Our target is a nucleotidyltransferase family protein from an unclassified Sphingomonas, or possibly one domain of it: MRTAPGLTLSHRAALARVAHILGAARSPWWVIAGAAVALHGVPGTMVDDTDVLIDADDFGLVTAVPEVWSLDPGHSDHFRSARYAVAVLADIHVEFMAGLTVRQRGDWVPVVPRSREAVRLAGGTVFIPDRIDLAEMLTLFDRPKDVRRAAQLRGMAGG

And here is our starting design, a minibinder of 86 residues: MSYEERRLEGLKRLIETVLRRVAEKGKISNFLSVLPEHVREYGEELAEILDLAREAAKYPPGSPERRALIEEAFRRLNEVFRRARQ

Structure prediction before any mutation:
């Protein structure tokens, strides 16, 4: 079982709920961003939410959960999704996204992981991009916290 | 708890999480701007709560202005969900 020192017991319970909700998923899905960085074991990664990429065809699994609110995606200047839902699961804010894109030099670029690692937790299995793939994704996101986290992930690969 | 009660409780917890994040970090989520028709009768009150959160985010962490706006937002939230459960 992988150690994730930046994740509280509540966060691990939220991930178990995500794994349960997506147990019947027909396509690959991923925990990404800060929670995935913590699951890779990056020291000092403090996260209070969970971001989940899923295939649009599996979105019905998410919207079937009463606590989950499927919303028209708000468009920010930086991120967009084709489908978007939010919930509080085990006291953790969880976002589910299908068709995520990020703005790069005026264009909207798909966020599509090219790899998938299984992370076995006490309450189920979640999936994350591999360390380098996640670092590349965070570099694409290009917020100050993402750049810092990408550097941390790449430094671990040298160790 | 019934399906409808679970949905309302989930919504309340989502908004509480947003308000706490504004209080601590000044971070706003846009999900409040698009509310499902299930709670349309309270849509104006929820929109006003979002406006308070947006205004609070303009002030520094720990400022009395941010705190006052967030406290009012929580007060209104509790009233909305008190009425919704009647």
């Amino acid at each position: 079982m992988r150690t994730a020192p930046g994740l509280t017991l509540s966060h691990r319970a939220a991930l178990a709920r995500v794994a349960h909700i997506l147990g019947a998923a027909r396509s690959p899905w991923w925990v990404i961003a800060g929670a995935a960085v913590a699951l890779h074991g990056v020291p000092g990664t403090m996260v209070d939410d969970t971001d989940v990429l899923i295939d649009a065809d599996d979105f019905g699994l998410v919207t079937a959960v009463p606590e989950v609110w499927s919303l028209d995606p708000g468009h920010s200047d930086h991120f967009r999704s084709a489908r978007y839902a939010v919930a509080v699961l085990a006291d953790i804010h969880v976002e589910f996204m299908a068709g995520l894109t990020v703005r790069q030099r005026g264009d909207w670029v798909p966020v599509v992981p090219r790899s998938r690692e299984a992370v076995r937790l006490a309450g189920g299995t979640v999936f994350i991009p591999d360390r380098i793939d996640l670092a590349e994704m965070l570099t694409l996101f290009d917020r100050p916290k993402d750049v810092r986290r990408a550097a941390q992930l790449r430094g671990m690969a040298g160790g | 708890m019934s399906y409808e009660e679970r949905r309302l409780e989930g919504l309340k917890r989502l908004i509480e999480t947003v308000l706490r994040r504004v209080a601590e970090k000044g971070k706003i989520s846009n999900f409040l701007s698009v509310l499902p028709e299930h709670v349309r009768e309270y849509g104006e009150e929820l929109a006003e709560i979002l406006d308070l959160a947006r205004e609070a985010a303009k002030y520094p962490p720990g400022s009395p202005e941010r705190r006052a706006l967030i406290e009012e937002a929580f007060r209104r939230l509790n009233e909305v969900f008190r009425r919704a459960r009647q």

The site is a patch of strands and loops. The target's strands supply Tyr84, Val86, Ala87, Val88 and His93. Beside them runs a long loop, Val65 to Ser76, which includes Trp69 and Leu71, and another loop carries the acidic pair Asp48 and Asp49. Every structure and binding change here is computed from predicted interfaces, and none is measured.

At the start, the binder meets this surface mostly through helix 1. Its Tyr3, Arg6, Arg7 and Leu11 lie along the long loop, its Arg13, Leu14 and Thr17 reach the strands, and its Arg21 and Lys25 face the acidic pair. Helix 2 contributes Phe31. Each trial mutates the best design so far, which we'll call the reference.

In trial 1, a variant with Arg13→Lys in helix 1 and Phe31→Trp in helix 2 is compared with the reference. Its predicted binding is about equivalent. Lys13 still rests against the target's Val88 but gives up arginine's salt bridge to Asp91. Trp31 meets the same target residues as the phenylalanine: Leu71, Tyr84, Val86 and His93. So the larger ring finds no new partner, and the salt bridge looks dispensable. We keep the starting design.

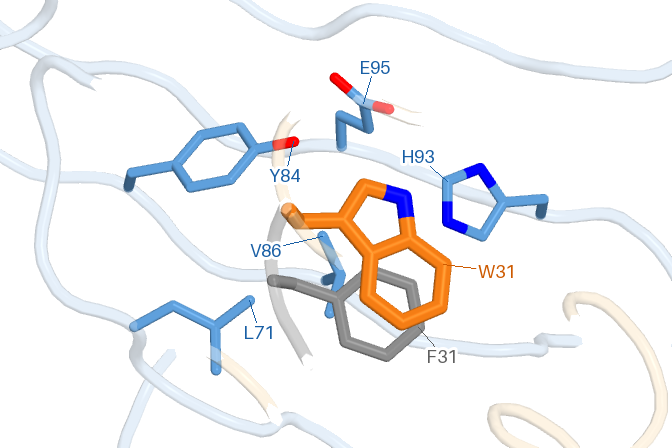
Phe31→Trp beside target Leu71, Tyr84, Val86 and His93, with the old side chain in gray, the new one in orange and the target's residues in blue. The close-ups each come from a single predicted structure, whose polar contacts are dashed; the text goes by what most predictions agree on, which may be fewer bonds.

Trial 2 brings Ser33→Glu and Val34→Lys, both in helix 2, which seem to enhance predicted affinity. Position 33 has no lasting contact with the target either way. Val34 only grazes the target's Leu71 and Asp72, and Lys34 just as lightly brushes Asp72, Pro73 and His75. A positive charge near that aspartate may help, but such faint contacts don't settle the cause or separate the mutations. Both enter the reference.

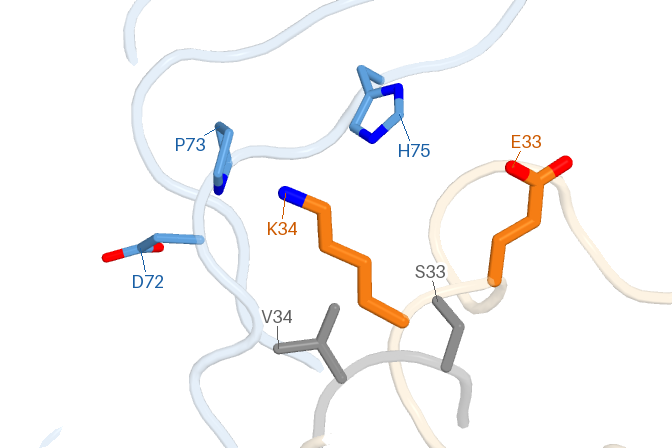
Val34→Lys and Ser33→Glu, with target Asp72, Pro73 and His75.

Introduced into helix 1 in trial 3, Leu11→Ile and Arg21→His give a computed affinity that is severely compromised. Ile11 lies against the target's Trp69, as leucine does. The visible change is at position 21, where arginine forms a salt bridge with target Asp49 and leans on His93, while histidine holds neither. Histidine is shorter and mostly uncharged, which plausibly explains the loss, although the isoleucine could contribute too. The reference stands.

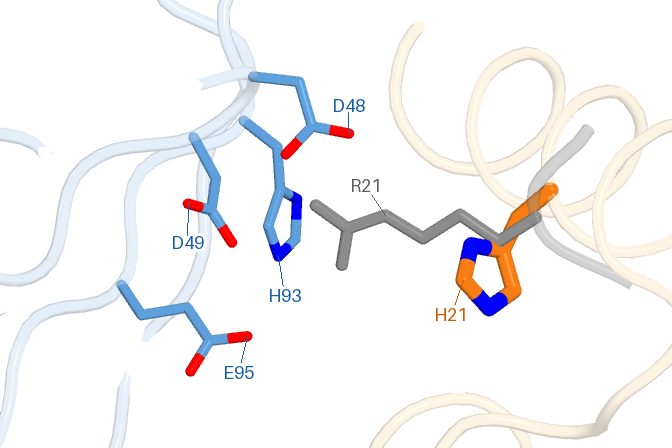
Arg21→His, with target Asp48, Asp49, His93 and Glu95.

In trial 4, the variant with Leu11→Tyr and Tyr42→Glu shows reduced binding in the model. Both positions touch the target's Trp69, one from each helix. Tyr11 preserves that contact, but Glu42 loses it. Trading an aromatic ring for a carboxylate probably leaves the tryptophan less well covered, though we can't exclude a cost from the extra bulk at position 11. Neither mutation is kept.

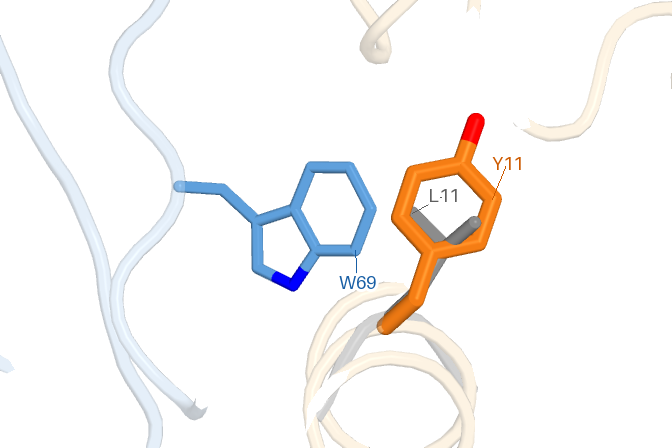
Leu11→Tyr, with target Trp69.

Trial 5, Val18→Ala with Asn30→Gln, leaves us with a binder predicted to be stronger. Position 18, in helix 1, has no stable target contact before or after. In helix 2, Asn30 sits against target Ser76, whereas Gln30, one methylene longer, reaches Gly74, His75 and Tyr84 and hydrogen bonds to the His75 backbone. Meanwhile the binder's Lys34 gains a hydrogen bond to the backbone of target Leu71, and its Thr17 parts from target His93. A closer fit along the loop is a reasonable explanation, and the mutations go forward together.

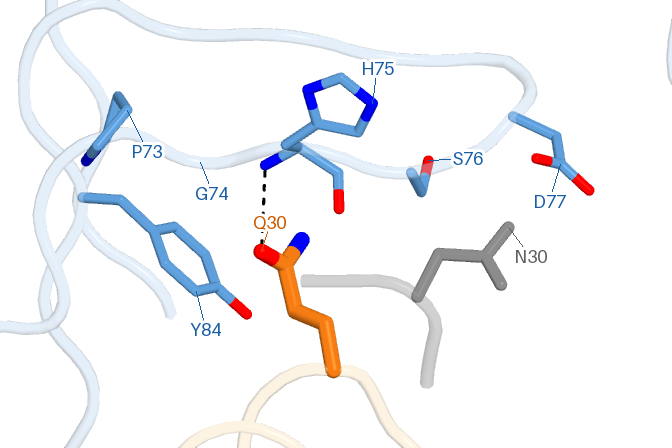
Asn30→Gln, with the target loop from Pro73 to Asp77 and target Tyr84.

Trial 6 pairs Arg21→Val with Lys25→Met in helix 1, a combination predicted to strongly disfavor complex formation. Arg21's salt bridge to target Asp49 disappears, along with its contact with His93 and Lys25's light touch on target Asp48. Neither replacement engages the target, and the binder's Gln30 and Lys34 also lose loop contacts. Notice the parallel with trial 3: both variants remove Arg21, which suggests that this acidic corner needs a long, positive side chain. We discard the pair.

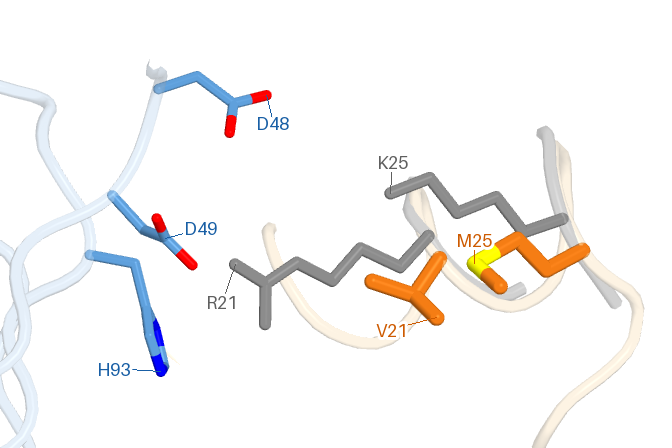
Arg21→Val and Lys25→Met, with target Asp48, Asp49 and His93.

For trial 7, we set a variant carrying Arg7→Gln, Gln30→Lys, Lys34→Asp and Val39→Pro against the reference. The model judges its binding worse. Arg7 hydrogen bonds to the target backbone at Pro66 and Val68 and also engages Trp69, while Gln7 merely rests on Pro66. Lys30 exchanges glutamine's contacts for a hydrogen bond to the backbone of target Leu71. Asp34 lets go of the loop, perhaps repelled by target Asp72, and Pro39 loses valine's contact with target Trp69 and may distort helix 2. The binder's Phe31 and His38 pick up contact with that tryptophan, apparently without making up the difference. We can't single out a cause, and none of these mutations is retained.

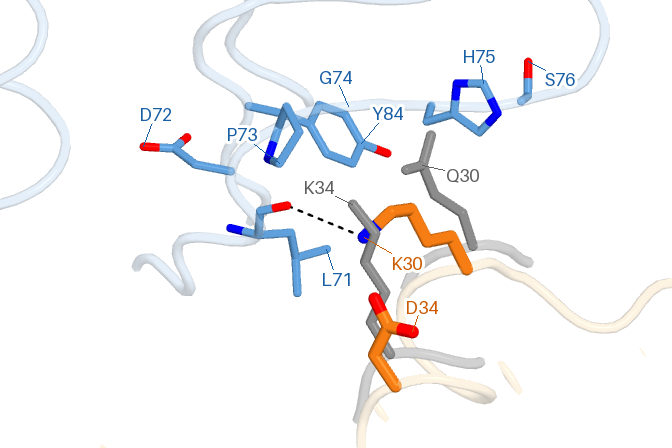
Gln30→Lys and Lys34→Asp, with the target loop from Leu71 to Ser76 and target Tyr84.

In trial 8, Arg13→Lys and Gln30→Pro seem to leave modelled affinity essentially intact. Once again, Lys13 stays on the target's Val88 without bridging to Asp91. Pro30 surrenders glutamine's contacts, including the hydrogen bond to target His75, and only skims Ser76. That should make us cautious about trial 5, since the glutamine's contacts may matter less than they appear to. The reference is unchanged.

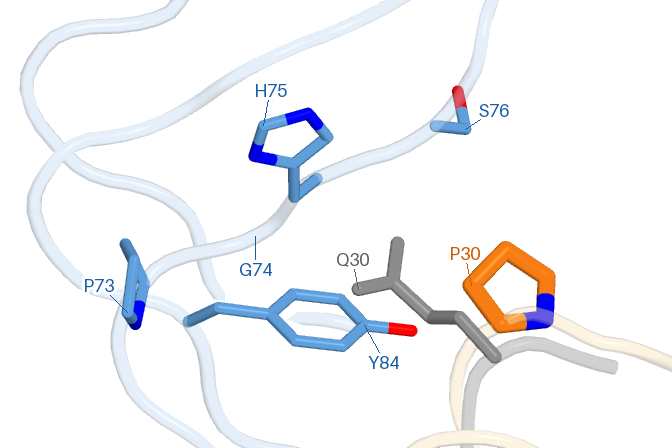
Gln30→Pro, with target Pro73, Gly74, His75, Ser76 and Tyr84.

Placed in helix 2 in trial 9, Phe31→His and Val39→Ile give an expected affinity that is roughly conserved. Phe31 here touches the target's Leu71 and Val86, and His31 touches its Val86 and His93, while the binder's Leu35 takes up contact with Leu71. Ile39 stays on target Trp69, as valine does. With trial 1, this suggests that more than one kind of ring can serve at position 31. Neither mutation goes forward.

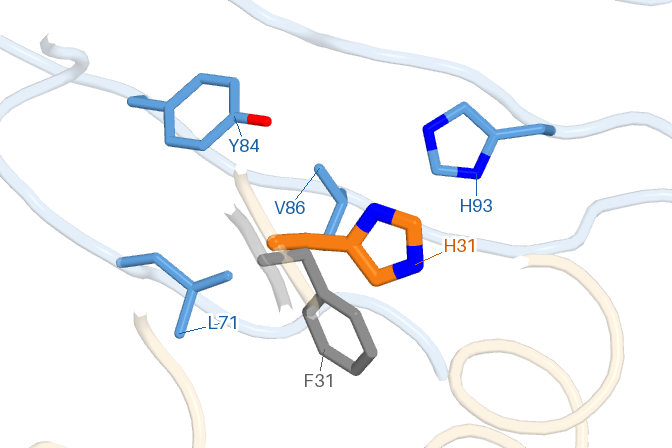
Phe31→His, with target Leu71, Tyr84, Val86 and His93.

Trial 10 combines Leu32→Met, Pro36→Ile and Tyr42→Phe in helix 2 with Gly43→Ser in the following loop, making the binder stronger by prediction. Of these residues, only Phe42 holds a steady contact. It lies against target Trp69, which Tyr42 no longer reliably touches in the reference. Elsewhere, the binder's Thr17 and Phe31 regain target His93 and its Lys34 settles against target Pro73, while its Arg13 loses the salt bridge and its Gln30 the hydrogen bond. A less polar ring may suit the tryptophan, and replacing proline may steady the helix, but neither idea is tested alone. All four mutations join the reference.

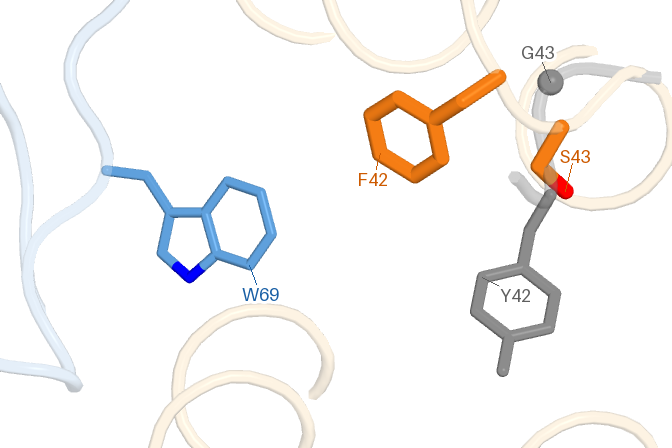
Tyr42→Phe and Gly43→Ser, with target Trp69 and the old binder superimposed on the new pose.

In trial 11, the variant with Gly10→Trp and Phe31→Tyr shows greatly reduced computed binding. Gly10, in helix 1, lies just within reach of the target's Glu67 and Trp69. Trp10 presses on its Pro66 and Glu67, and the binder's Arg6, a helical turn away, loses its salt bridge to that glutamate. Tyr31 keeps phenylalanine's partners, target Val86 and His93. Crowding at position 10 seems the likelier problem, since other rings are tolerated at 31, though the new hydroxyl may carry its own cost. We stay with the reference.

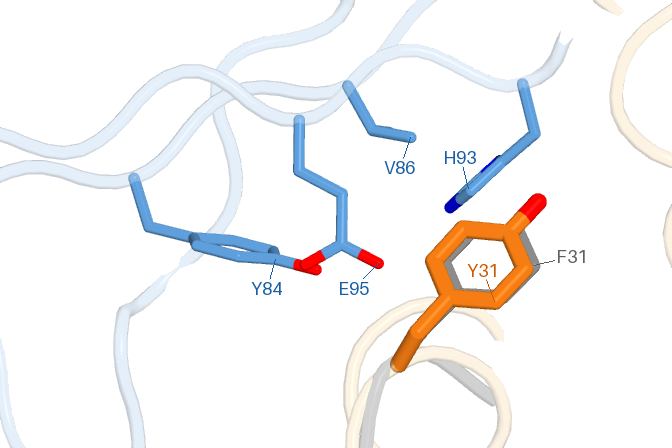
Phe31→Tyr, with target Tyr84, Val86, His93 and Glu95.

Trial 12 makes Leu14→Tyr and Leu35→Ser, which are expected to disfavor complex formation heavily. Leu14, in helix 1, spans the target's Trp69, Val86, Ala87 and Val88. Tyr14 keeps the strand contacts and adds a backbone hydrogen bond with target His93, but loses Trp69. The binder's Arg7 also loses hydrogen bonds to the long loop. In helix 2, Ser35 still touches target Leu71, though with less nonpolar surface to offer. The leucines probably fit this hydrophobic patch in a way that the larger ring and small polar residue together cannot. Both leucines stay.

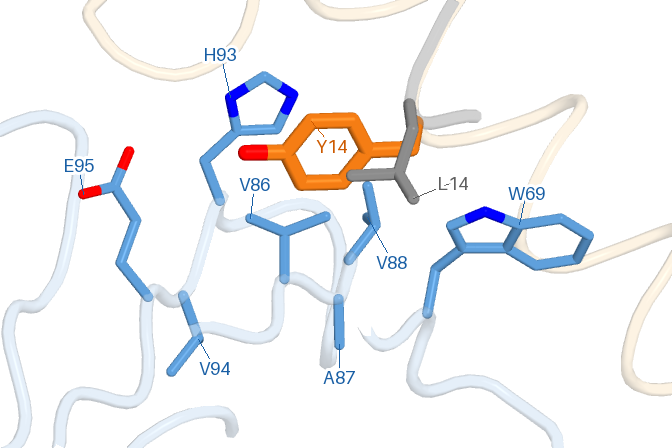
Leu14→Tyr, with target Trp69, Val86, Ala87, Val88 and His93.

Trial 13 compares Lys34→Val and Leu35→Arg, neighbors in helix 2, with the reference. Predicted binding is far worse. Lys34 lies along the target's Leu71, Pro73 and Tyr84 and hydrogen bonds to the Pro73 backbone, whereas valine reaches only Asp72. Arg35 loses leucine's contact with target Leu71, and the binder's His38 comes off that residue too. Valine is simply our original residue at 34, so the size of the drop may also reflect a charge placed beside a hydrophobic surface. Both mutations are dropped.

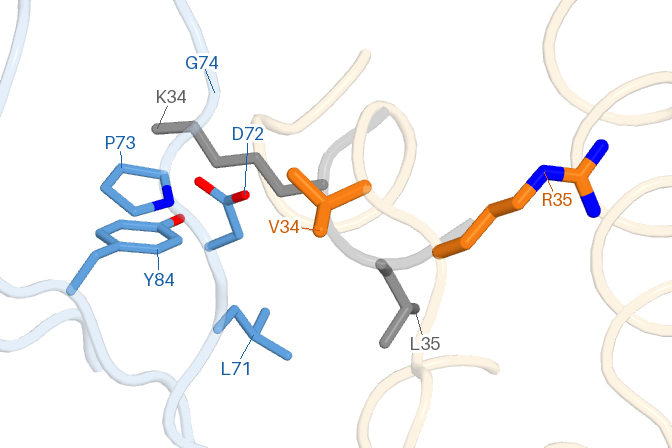
Lys34→Val and Leu35→Arg, with target Leu71, Asp72, Pro73 and Tyr84.

In trial 14, Arg7→Tyr and Leu11→Ile in helix 1 seem to diminish modelled affinity sharply. Tyr7 retains the packing and backbone hydrogen bond with target Trp69, but loses arginine's hydrogen bonds to the backbone of Pro66 and Val68. A guanidinium group can donate to several carbonyls at once, which tyrosine cannot. Ile11 stays on the tryptophan, yet it also appears in trial 3, so its branched shape may share the responsibility. The reference holds.

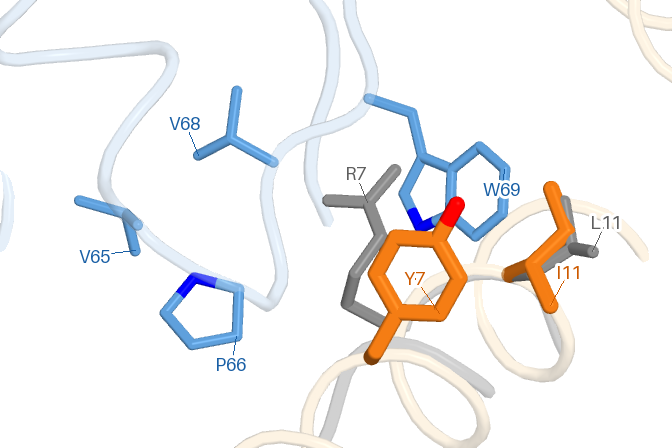
Arg7→Tyr and Leu11→Ile, with target Val65, Pro66, Val68 and Trp69.

Introduced in trial 15, Arg7→Ser and Gln30→Ser give a predicted affinity that is badly compromised. Ser7 loses arginine's hydrogen bonds and scarcely reaches target Pro66 and Trp69. Ser30 gives up only glancing contacts with target His75 and Ser76. The whole binder shifts, its Tyr3 and Arg6 sliding from target Pro66 onto Trp69. We can infer that Arg7 helps hold helix 1 in register, and neither serine is kept.

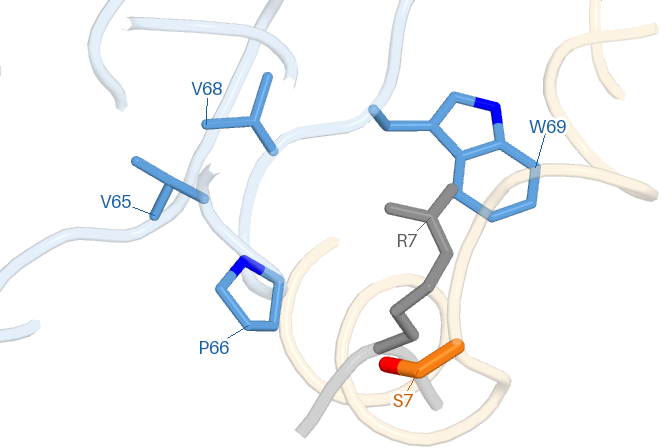
Arg7→Ser, with target Val65, Pro66, Val68 and Trp69.

The best design overall is therefore the one from trial 10: MSYEERRLEGLKRLIETALRRVAEKGKISQFMEKLIEHVREFSEELAEILDLAREAAKYPPGSPERRALIEEAFRRLNEVFRRARQ

It carries Val18→Ala, Asn30→Gln, Leu32→Met, Ser33→Glu, Val34→Lys, Pro36→Ile, Tyr42→Phe and Gly43→Ser. It is predicted to bind far better than the starting design, and its interface is modelled with confidence.

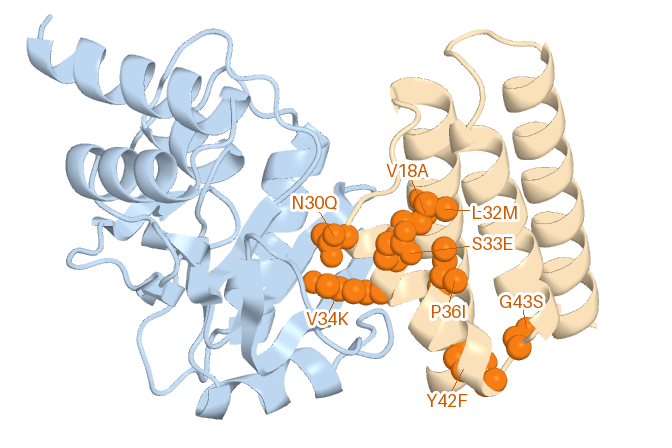
The final complex, with the target in pale blue, the binder in pale orange and the side chains that differ from the start as orange spheres.

So what does this target want? Since the mutations always come in groups, the answer for each position is an inference. The predictions favor an arginine toward each end of the binder's helix 1: Arg7 to hydrogen bond with the backbone of the target's long loop, and Arg21 to pair with target Asp49, with Lys25 nearby for Asp48. Between them, they favor well-fitted nonpolar side chains: the binder's Leu11, Leu14 and Phe42 around target Trp69, Leu14 also across the strand, and Leu35 on target Leu71. At binder position 34 they favor lysine, which can both lie along the loop and bond to its backbone.

The binder's positions 13, 30 and 31 look more forgiving, although only lysine is tried at 13 and only rings at 31. What the predictions disfavor are variants that remove either anchoring arginine, add bulk at Gly10, Leu11 or Leu14, or put strongly polar or charged side chains at 35 or 42, where the target offers a hydrophobic surface.